# Editing a nanobody against an MPN domain-containing protein

The target is an MPN domain-containing protein from Sphingomonadales.

Target sequence: MTTVLDKARQEPLDPQQARVSAMIAYLRRTVLAAPQGCERFHAIFVDDRRAFLADATLGEGGSAALSVRMRHLFAKALSVGANGLIIAHNHPSGDCRPSAKDIVSTRRLKEIAVALDIELIDHLIITESAVYSMRAGGNL

Starting nanobody, numbered sequentially along the chain: DVQLVESGGGLVQPGGSLRLSCAASESISKYGLMAWYRQGPGEQRELVAVIFRNGFPYYADSVKGRFTISRDNAKNMVYLLMSNLRPEDTAVYYCNRNFSDPWGQGTQVTVSS

Computed backbone of the complex, before any changes:
Amino acid sequence: MTTVLDKARQEPLDPQQARVSAMIAYLRRTVLAAPQGCERFHAIFVDDRRAFLADATLGEGGSAALSVRMRHLFAKALSVGANGLIIAHNHPSGDCRPSAKDIVSTRRLKEIAVALDIELIDHLIITESAVYSMRAGGNL
Amino acid sequence: DVQLVESGGGLVQPGGSLRLSCAASESISKYGLMAWYRQGPGEQRELVAVIFRNGFPYYADSVKGRFTISRDNAKNMVYLLMSNLRPEDTAVYYCNRNFSDPWGQGTQVTVSS
């Protein structure tokens, strides 16, 4: 599996790959800046060419208000005319493997996105040492 | 609708420095990112650096440690401070929001001994 985090590469990135790498680095910095012990969910909204339109923090701390987060997420997506979403959150534990709840939530996000003609491009789980991709892991 | 005008290029010796400026015709505070690109002779434009609204920078590997991108939202300016320049940095440098049309005329940087 080839990822944008492959540190062994010496070839120059083409402009599109470099833009995706910049957006992933931005997501990583943003979610890892969460207060200690907290999960932060953050989204990047893109157009049909994967150009950056906007971003938003979806929530911090516990996950009790999932439906509120999804309403806010998709309200923002529609307001900026997004065609795609890239979502990330951190695991304070340092383990980037998805929980069962993460997998279920990702599938539900995909279902809602499809209903609105919006692509869930990926959902990343980020720790200081690693990144897990739901798409690469087969959960999308 | 935003117009971006690049300036600050010139001829410089290897090891030298230049500061490029990008002036925007309207507020850039609403844009989540601004970027510098460059295009050498016969080459495609390549991403050089990105600056997000909150000040987070990202650099291509070829310039990391030598270039510094910054933005001044109050002045609608984006800057690229280039240090320790090498002949391979010779290119036309462009400021742009999303690697999309329209592009400005750019500013020529030539690094030659």

All structures and binding outcomes here are computed, and none is measured.

## 1. Mutant F52L

The edit F52L replaces binder Phe52, a CDR2 ring that lies against the target's helical Ala22, Met23 and Tyr26 and against the target's own Phe52, in a loop. The mutant is expected to be a weaker binder than the starting design, which remains the parent sequence. No reliable binding pose emerges. Leucine is still hydrophobic, but probably cannot span helix and loop as the broad ring does.

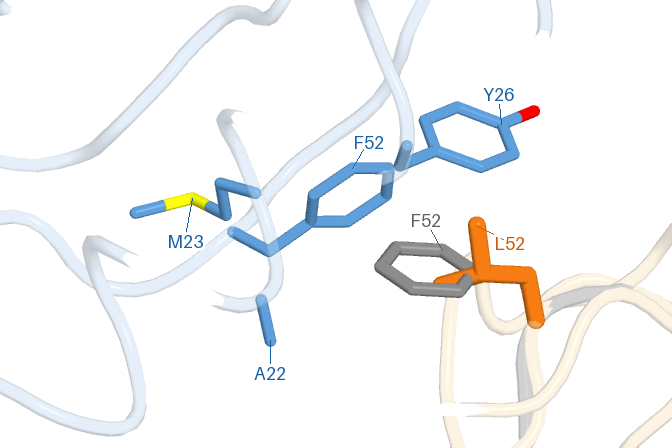
F52L laid onto the parent pose, with the old side chain gray, the new one orange, and target Ala22, Met23, Tyr26 and Phe52 blue. In every panel, a dashed line is a polar contact in that particular model; the description keeps to bonds found in a majority of the models.

## 2. Mutant Y58M

Binder Tyr58, in CDR2, covers Ser21, Ala22 and Ala25 of the target helix, and Y58M makes it a methionine. The result is a predicted loss, with the nanobody's placement left uncertain. These small target residues form a shallow surface that may suit a flat ring better than a flexible chain.

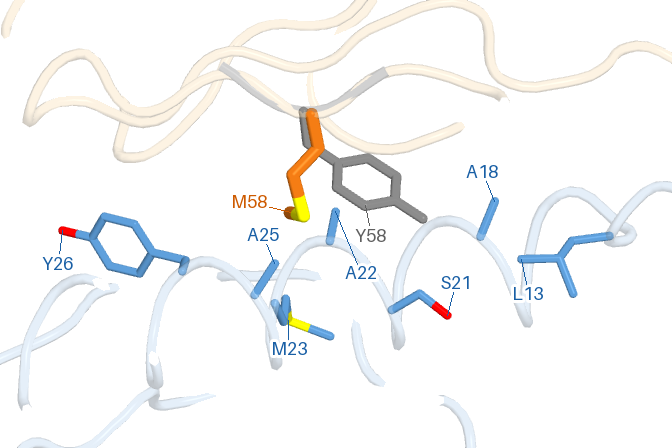
Y58M laid onto the parent pose, near target Ser21, Ala22 and Ala25.

## 3. Mutant Y58K

Y58K puts lysine in place of the same tyrosine over target Ser21, Ala22 and Ala25. The mutant ranks lower than the parent sequence, and its contacts cannot be assigned with confidence. The likely costs are losing the ring and bringing a charge to a mostly nonpolar patch.

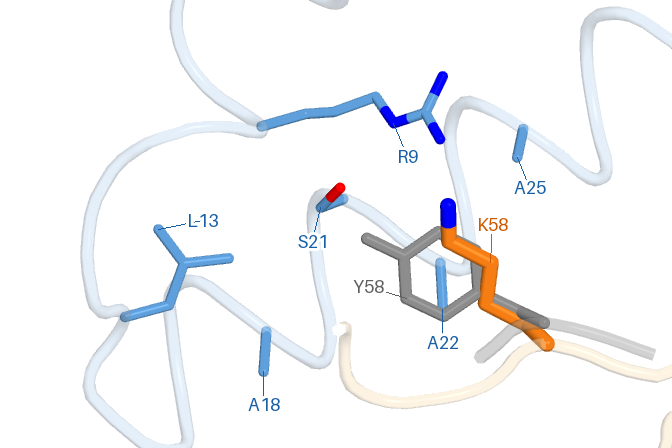
Y58K with target Ala18, Ser21, Ala22 and Ala25.

## 4. Mutant N54M

N54M changes binder Asn54, a CDR2 residue that only grazes target Tyr26. The edit is predicted to weaken binding and leaves no dependable pose. So marginal a contact does not explain the loss, though asparagine often supports tight turns and may help shape this loop.

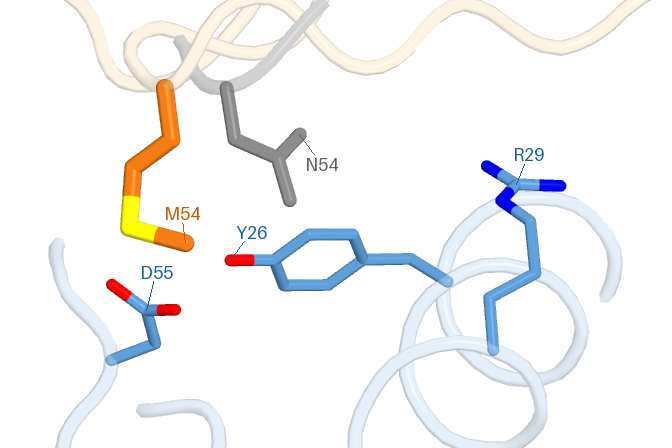
N54M with target Tyr26, Arg29 and Asp55.

## 5. Mutant Y58R

Y58R exchanges the binder tyrosine on target Ser21, Ala22 and Ala25 for arginine. A weaker binder is expected, and the model settles on no clear arrangement. Arginine has a flat end, but it is charged and sits on a long, flexible stalk, which probably makes it a poor stand-in for the ring.

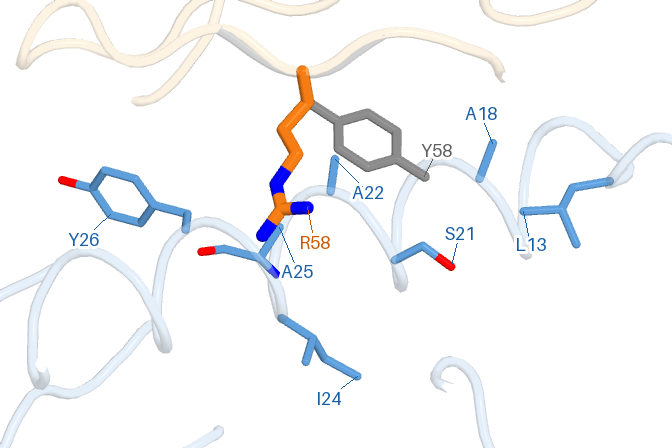
Y58R laid onto the parent pose, near target Ser21, Ala22, Ala25 and Tyr26.

## 6. Mutant N98W

In CDR3, binder Asn98 hydrogen-bonds through its backbone to target Arg19 and touches target Ala51. N98W installs a tryptophan there. This is a predicted loss, with no trustworthy view of the new contacts. The large indole may crowd the approach to the target loop.

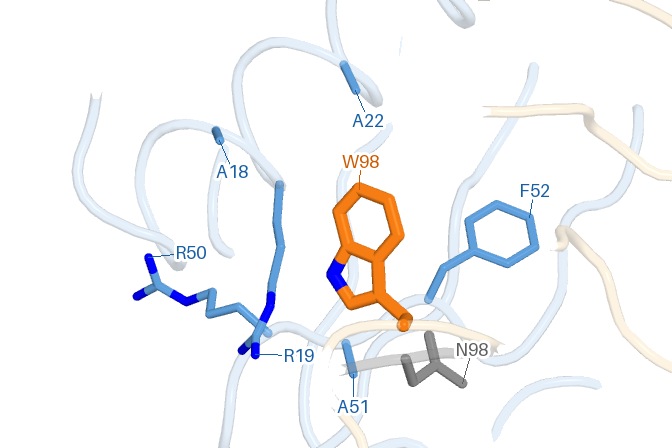
N98W with target Arg19, Arg50, Ala51 and Phe52.

## 7. Mutant Y58I

Y58I substitutes isoleucine for the binder ring that covers target Ser21, Ala22 and Ala25. The mutant ranks lower, and its pose is uncertain. Together with methionine, this suggests that hydrophobicity alone is insufficient and that tyrosine's shape matters.

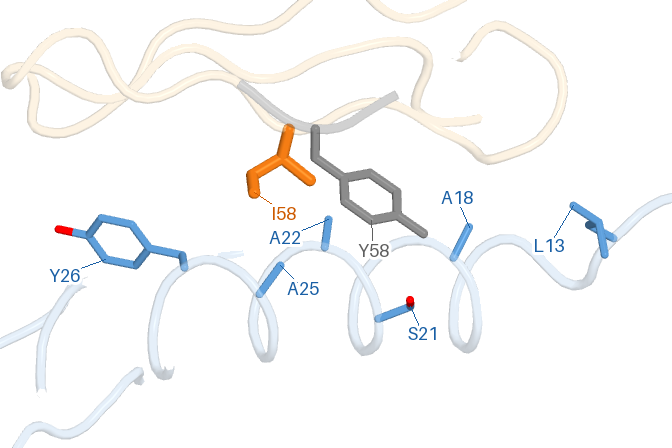
Y58I with target Ser21, Ala22 and Ala25.

## 8. Mutant N98D

N98D turns binder Asn98, which contacts target Arg19 and Ala51, into a negatively charged residue of nearly the same size. The edit is predicted to strengthen binding and joins the parent sequence.

Asp98 stays against Ala51, forms a salt bridge with Arg19 and hydrogen-bonds to the backbone of target Phe52. Binder Phe99 also gains contact with Arg19. A compact residue seems to let CDR3 settle against the target loop, though the share owed to charge is unclear.

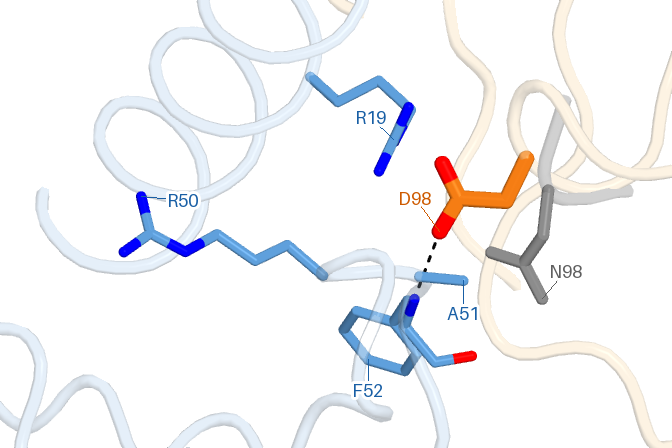
N98D with target Arg19, Ala51 and Phe52.

## 9. Mutant L33Y

Binder Leu33, in CDR1, rests against target Phe52, and L33Y enlarges it to tyrosine. The mutant is expected to be a much weaker binder than the Asp98 parent sequence, and it cannot be placed reliably. Aromatic rings can pair well, but this space may be too tight for a rigid ring with a hydroxyl.

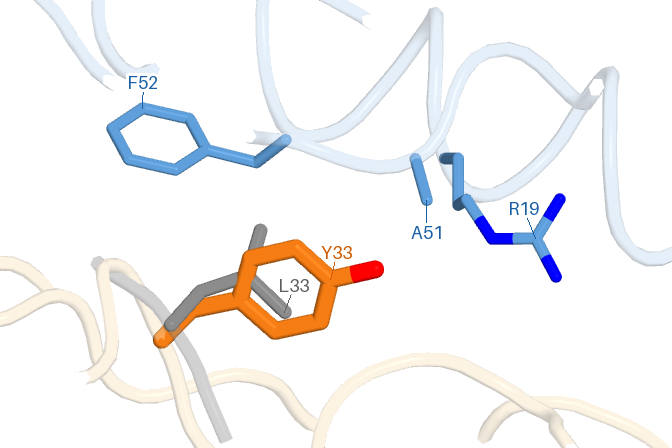
L33Y with target Arg19, Ala51 and Phe52.

## 10. Mutant F52L with Asp98

F52L now removes the binder ring that touches target Ala22, Met23, Tyr26 and Phe52 from a parent sequence carrying Asp98. The predicted loss is large, and no convincing pose remains. The added CDR3 contacts apparently cannot make up for the missing ring.

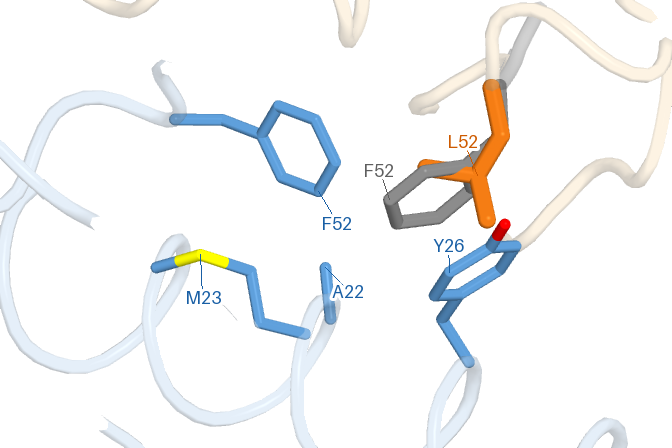
F52L laid onto the parent pose, with target Ala22, Met23, Tyr26 and Phe52.

## 11. Mutant F52L, F56H, D98Y

F52L shrinks the binder ring between the target's helix and loop. F56H replaces a CDR2 ring lying against target Ala25, Tyr26 and Arg29. D98Y removes the aspartate that engages target Arg19, Ala51 and Phe52.

The combination ranks far lower than the parent sequence and has no well-defined pose. F52L is unfavorable alone and could account for much of this. A more polar residue at 56 and bulk at 98 may add to it, but their effects cannot be separated.

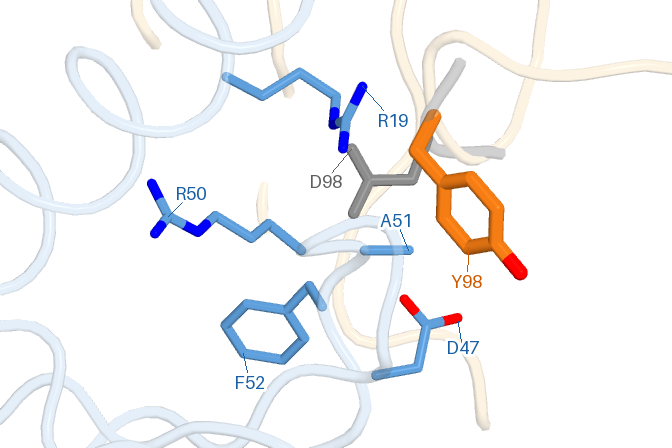
D98Y laid onto the parent pose, near target Arg19, Ala51 and Phe52.

## 12. Mutant D98G

D98G deletes the side chain of binder Asp98, the residue that pairs with target Arg19, touches Ala51 and bonds to the backbone of target Phe52. The outcome is a predicted gain, and this mutant becomes the parent sequence.

Gly98 makes a backbone-to-backbone hydrogen bond with target Phe52. Binder Phe99 now reaches target Met23, and binder Asp101 forms a salt bridge with target Arg49. The salt bridge at 98 thus appears dispensable. A close backbone approach, which glycine readily allows, probably matters more.

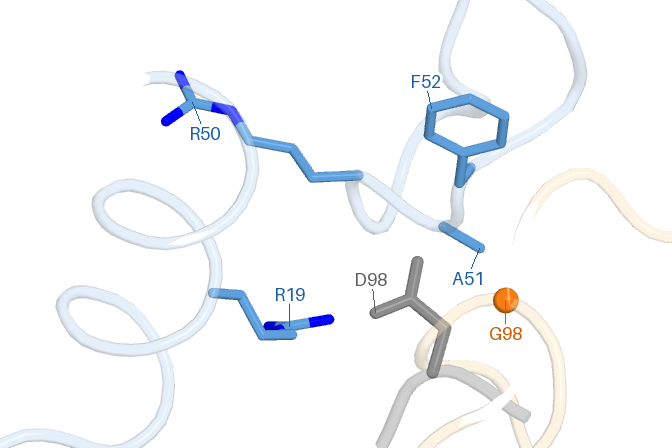
D98G with target Arg19, Arg50, Ala51 and Phe52.

## 13. Mutant S29A, G98D, S100R

S29A alters a CDR1 serine with no persistent target contact. G98D restores aspartate where glycine bonds to the backbone of target Phe52, and S100R replaces a CDR3 serine that only brushes target Ala51. The mutant is expected to be a much stronger binder, and all three edits pass into the parent sequence.

Asp98 keeps the backbone-to-backbone bond and also lies against target Phe52, while Arg100 hydrogen-bonds to that residue's backbone. Ala29 still makes no lasting contact. Elsewhere in the binder, framework Tyr37 gains a hydrogen bond to target Arg19, Phe99 meets target Ala51, and Phe52 gains contact with target Ala22 while leaving the target's Phe52. A firmer hold on the target loop is a plausible explanation, but no single edit can take the credit.

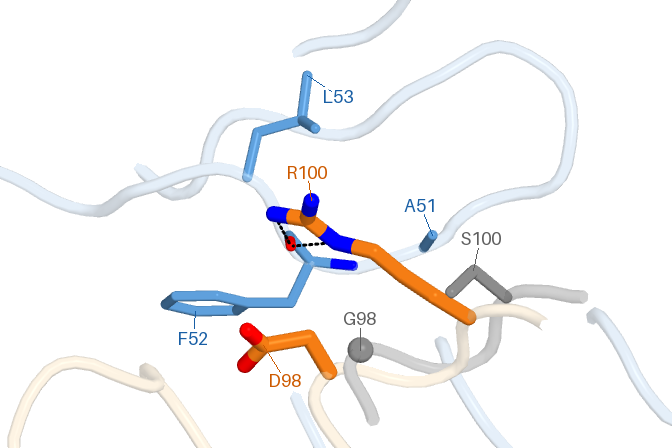
G98D and S100R with target Ala51, Phe52 and Leu53.

## 14. Mutant Y58R with Ala29, Asp98 and Arg100

In the updated parent sequence, Y58R replaces the tyrosine that still covers target Ser21, Ala22 and Ala25. The edit is predicted to weaken binding greatly. The nanobody shifts on the target, and Arg58 finds no stable partner. This suggests that the ring helps set the binder's position on the helix.

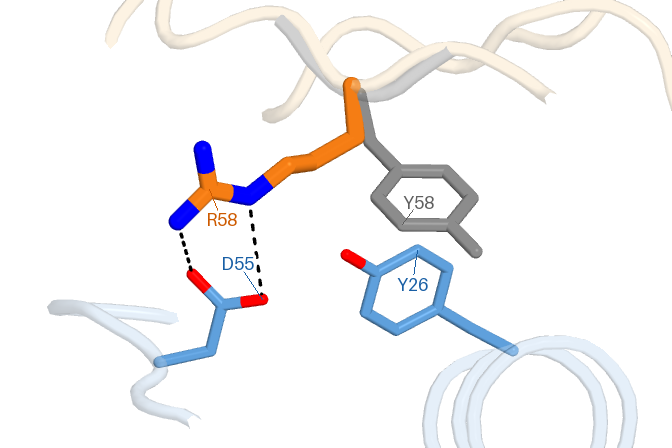
Y58R with the parent binder laid onto the new pose, showing target Tyr26 and Asp55.

## 15. Mutant D98M

D98M puts methionine where binder Asp98 touches target Phe52 and shares a backbone hydrogen bond with it. The mutant ranks far lower, so the parent sequence keeps Asp98. With no credible pose the cause is uncertain, but a longer side chain may obstruct the approach to the loop, as suspected for tryptophan.

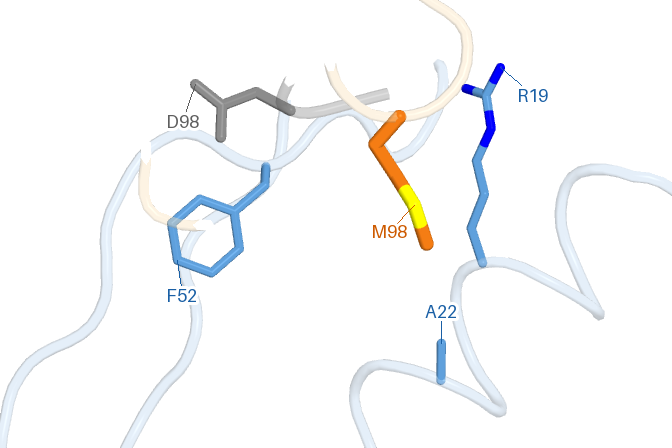
D98M laid onto the parent pose, with target Arg19, Ala22 and Phe52.

## What the target wants from a binder

The best design is mutant 13, which differs from the start by S29A, N98D and S100R. It is expected to be a much stronger binder than the starting nanobody, and its interface is modelled with confidence.

Final sequence: DVQLVESGGGLVQPGGSLRLSCAASESIAKYGLMAWYRQGPGEQRELVAVIFRNGFPYYADSVKGRFTISRDNAKNMVYLLMSNLRPEDTAVYYCNRDFRDPWGQGTQVTVSS

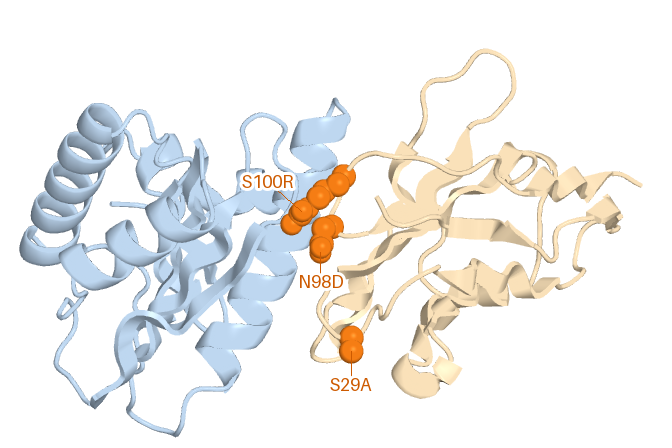
The final complex, with the target pale blue, the binder pale orange and the side chains that differ from the start as orange spheres.

On the target helix, the predictions favor aromatic side chains from CDR2. Binder Phe52 covers target Ala22, Met23 and Tyr26, and binder Tyr58 covers Ser21, Ala22 and Ala25. Binder Phe56 lies against Ala25, Tyr26 and Arg29, although it is never edited alone.

At the target loop, they favor a compact residue at binder position 98, aspartate or glycine, that can hydrogen-bond to the backbone of target Phe52. In the best design, binder Arg100 bonds to that backbone too, Leu33 touches the same residue, and Phe99 sits among target Arg19, Met23 and Ala51.

Other modelled contacts, untested by edits, surround these. Binder Arg53 and Asp101 form salt bridges with target Asp55 and Arg49, respectively, while framework Tyr37 and Leu47 meet target Arg19 and Ala18.

The predictions disfavor leucine at binder position 52, aliphatic or positively charged replacements at 58, tyrosine at 33, methionine at 54, and long or bulky side chains at 98. They favor keeping flat rings on the helix and leaving CDR3 room to reach the backbone of the target loop.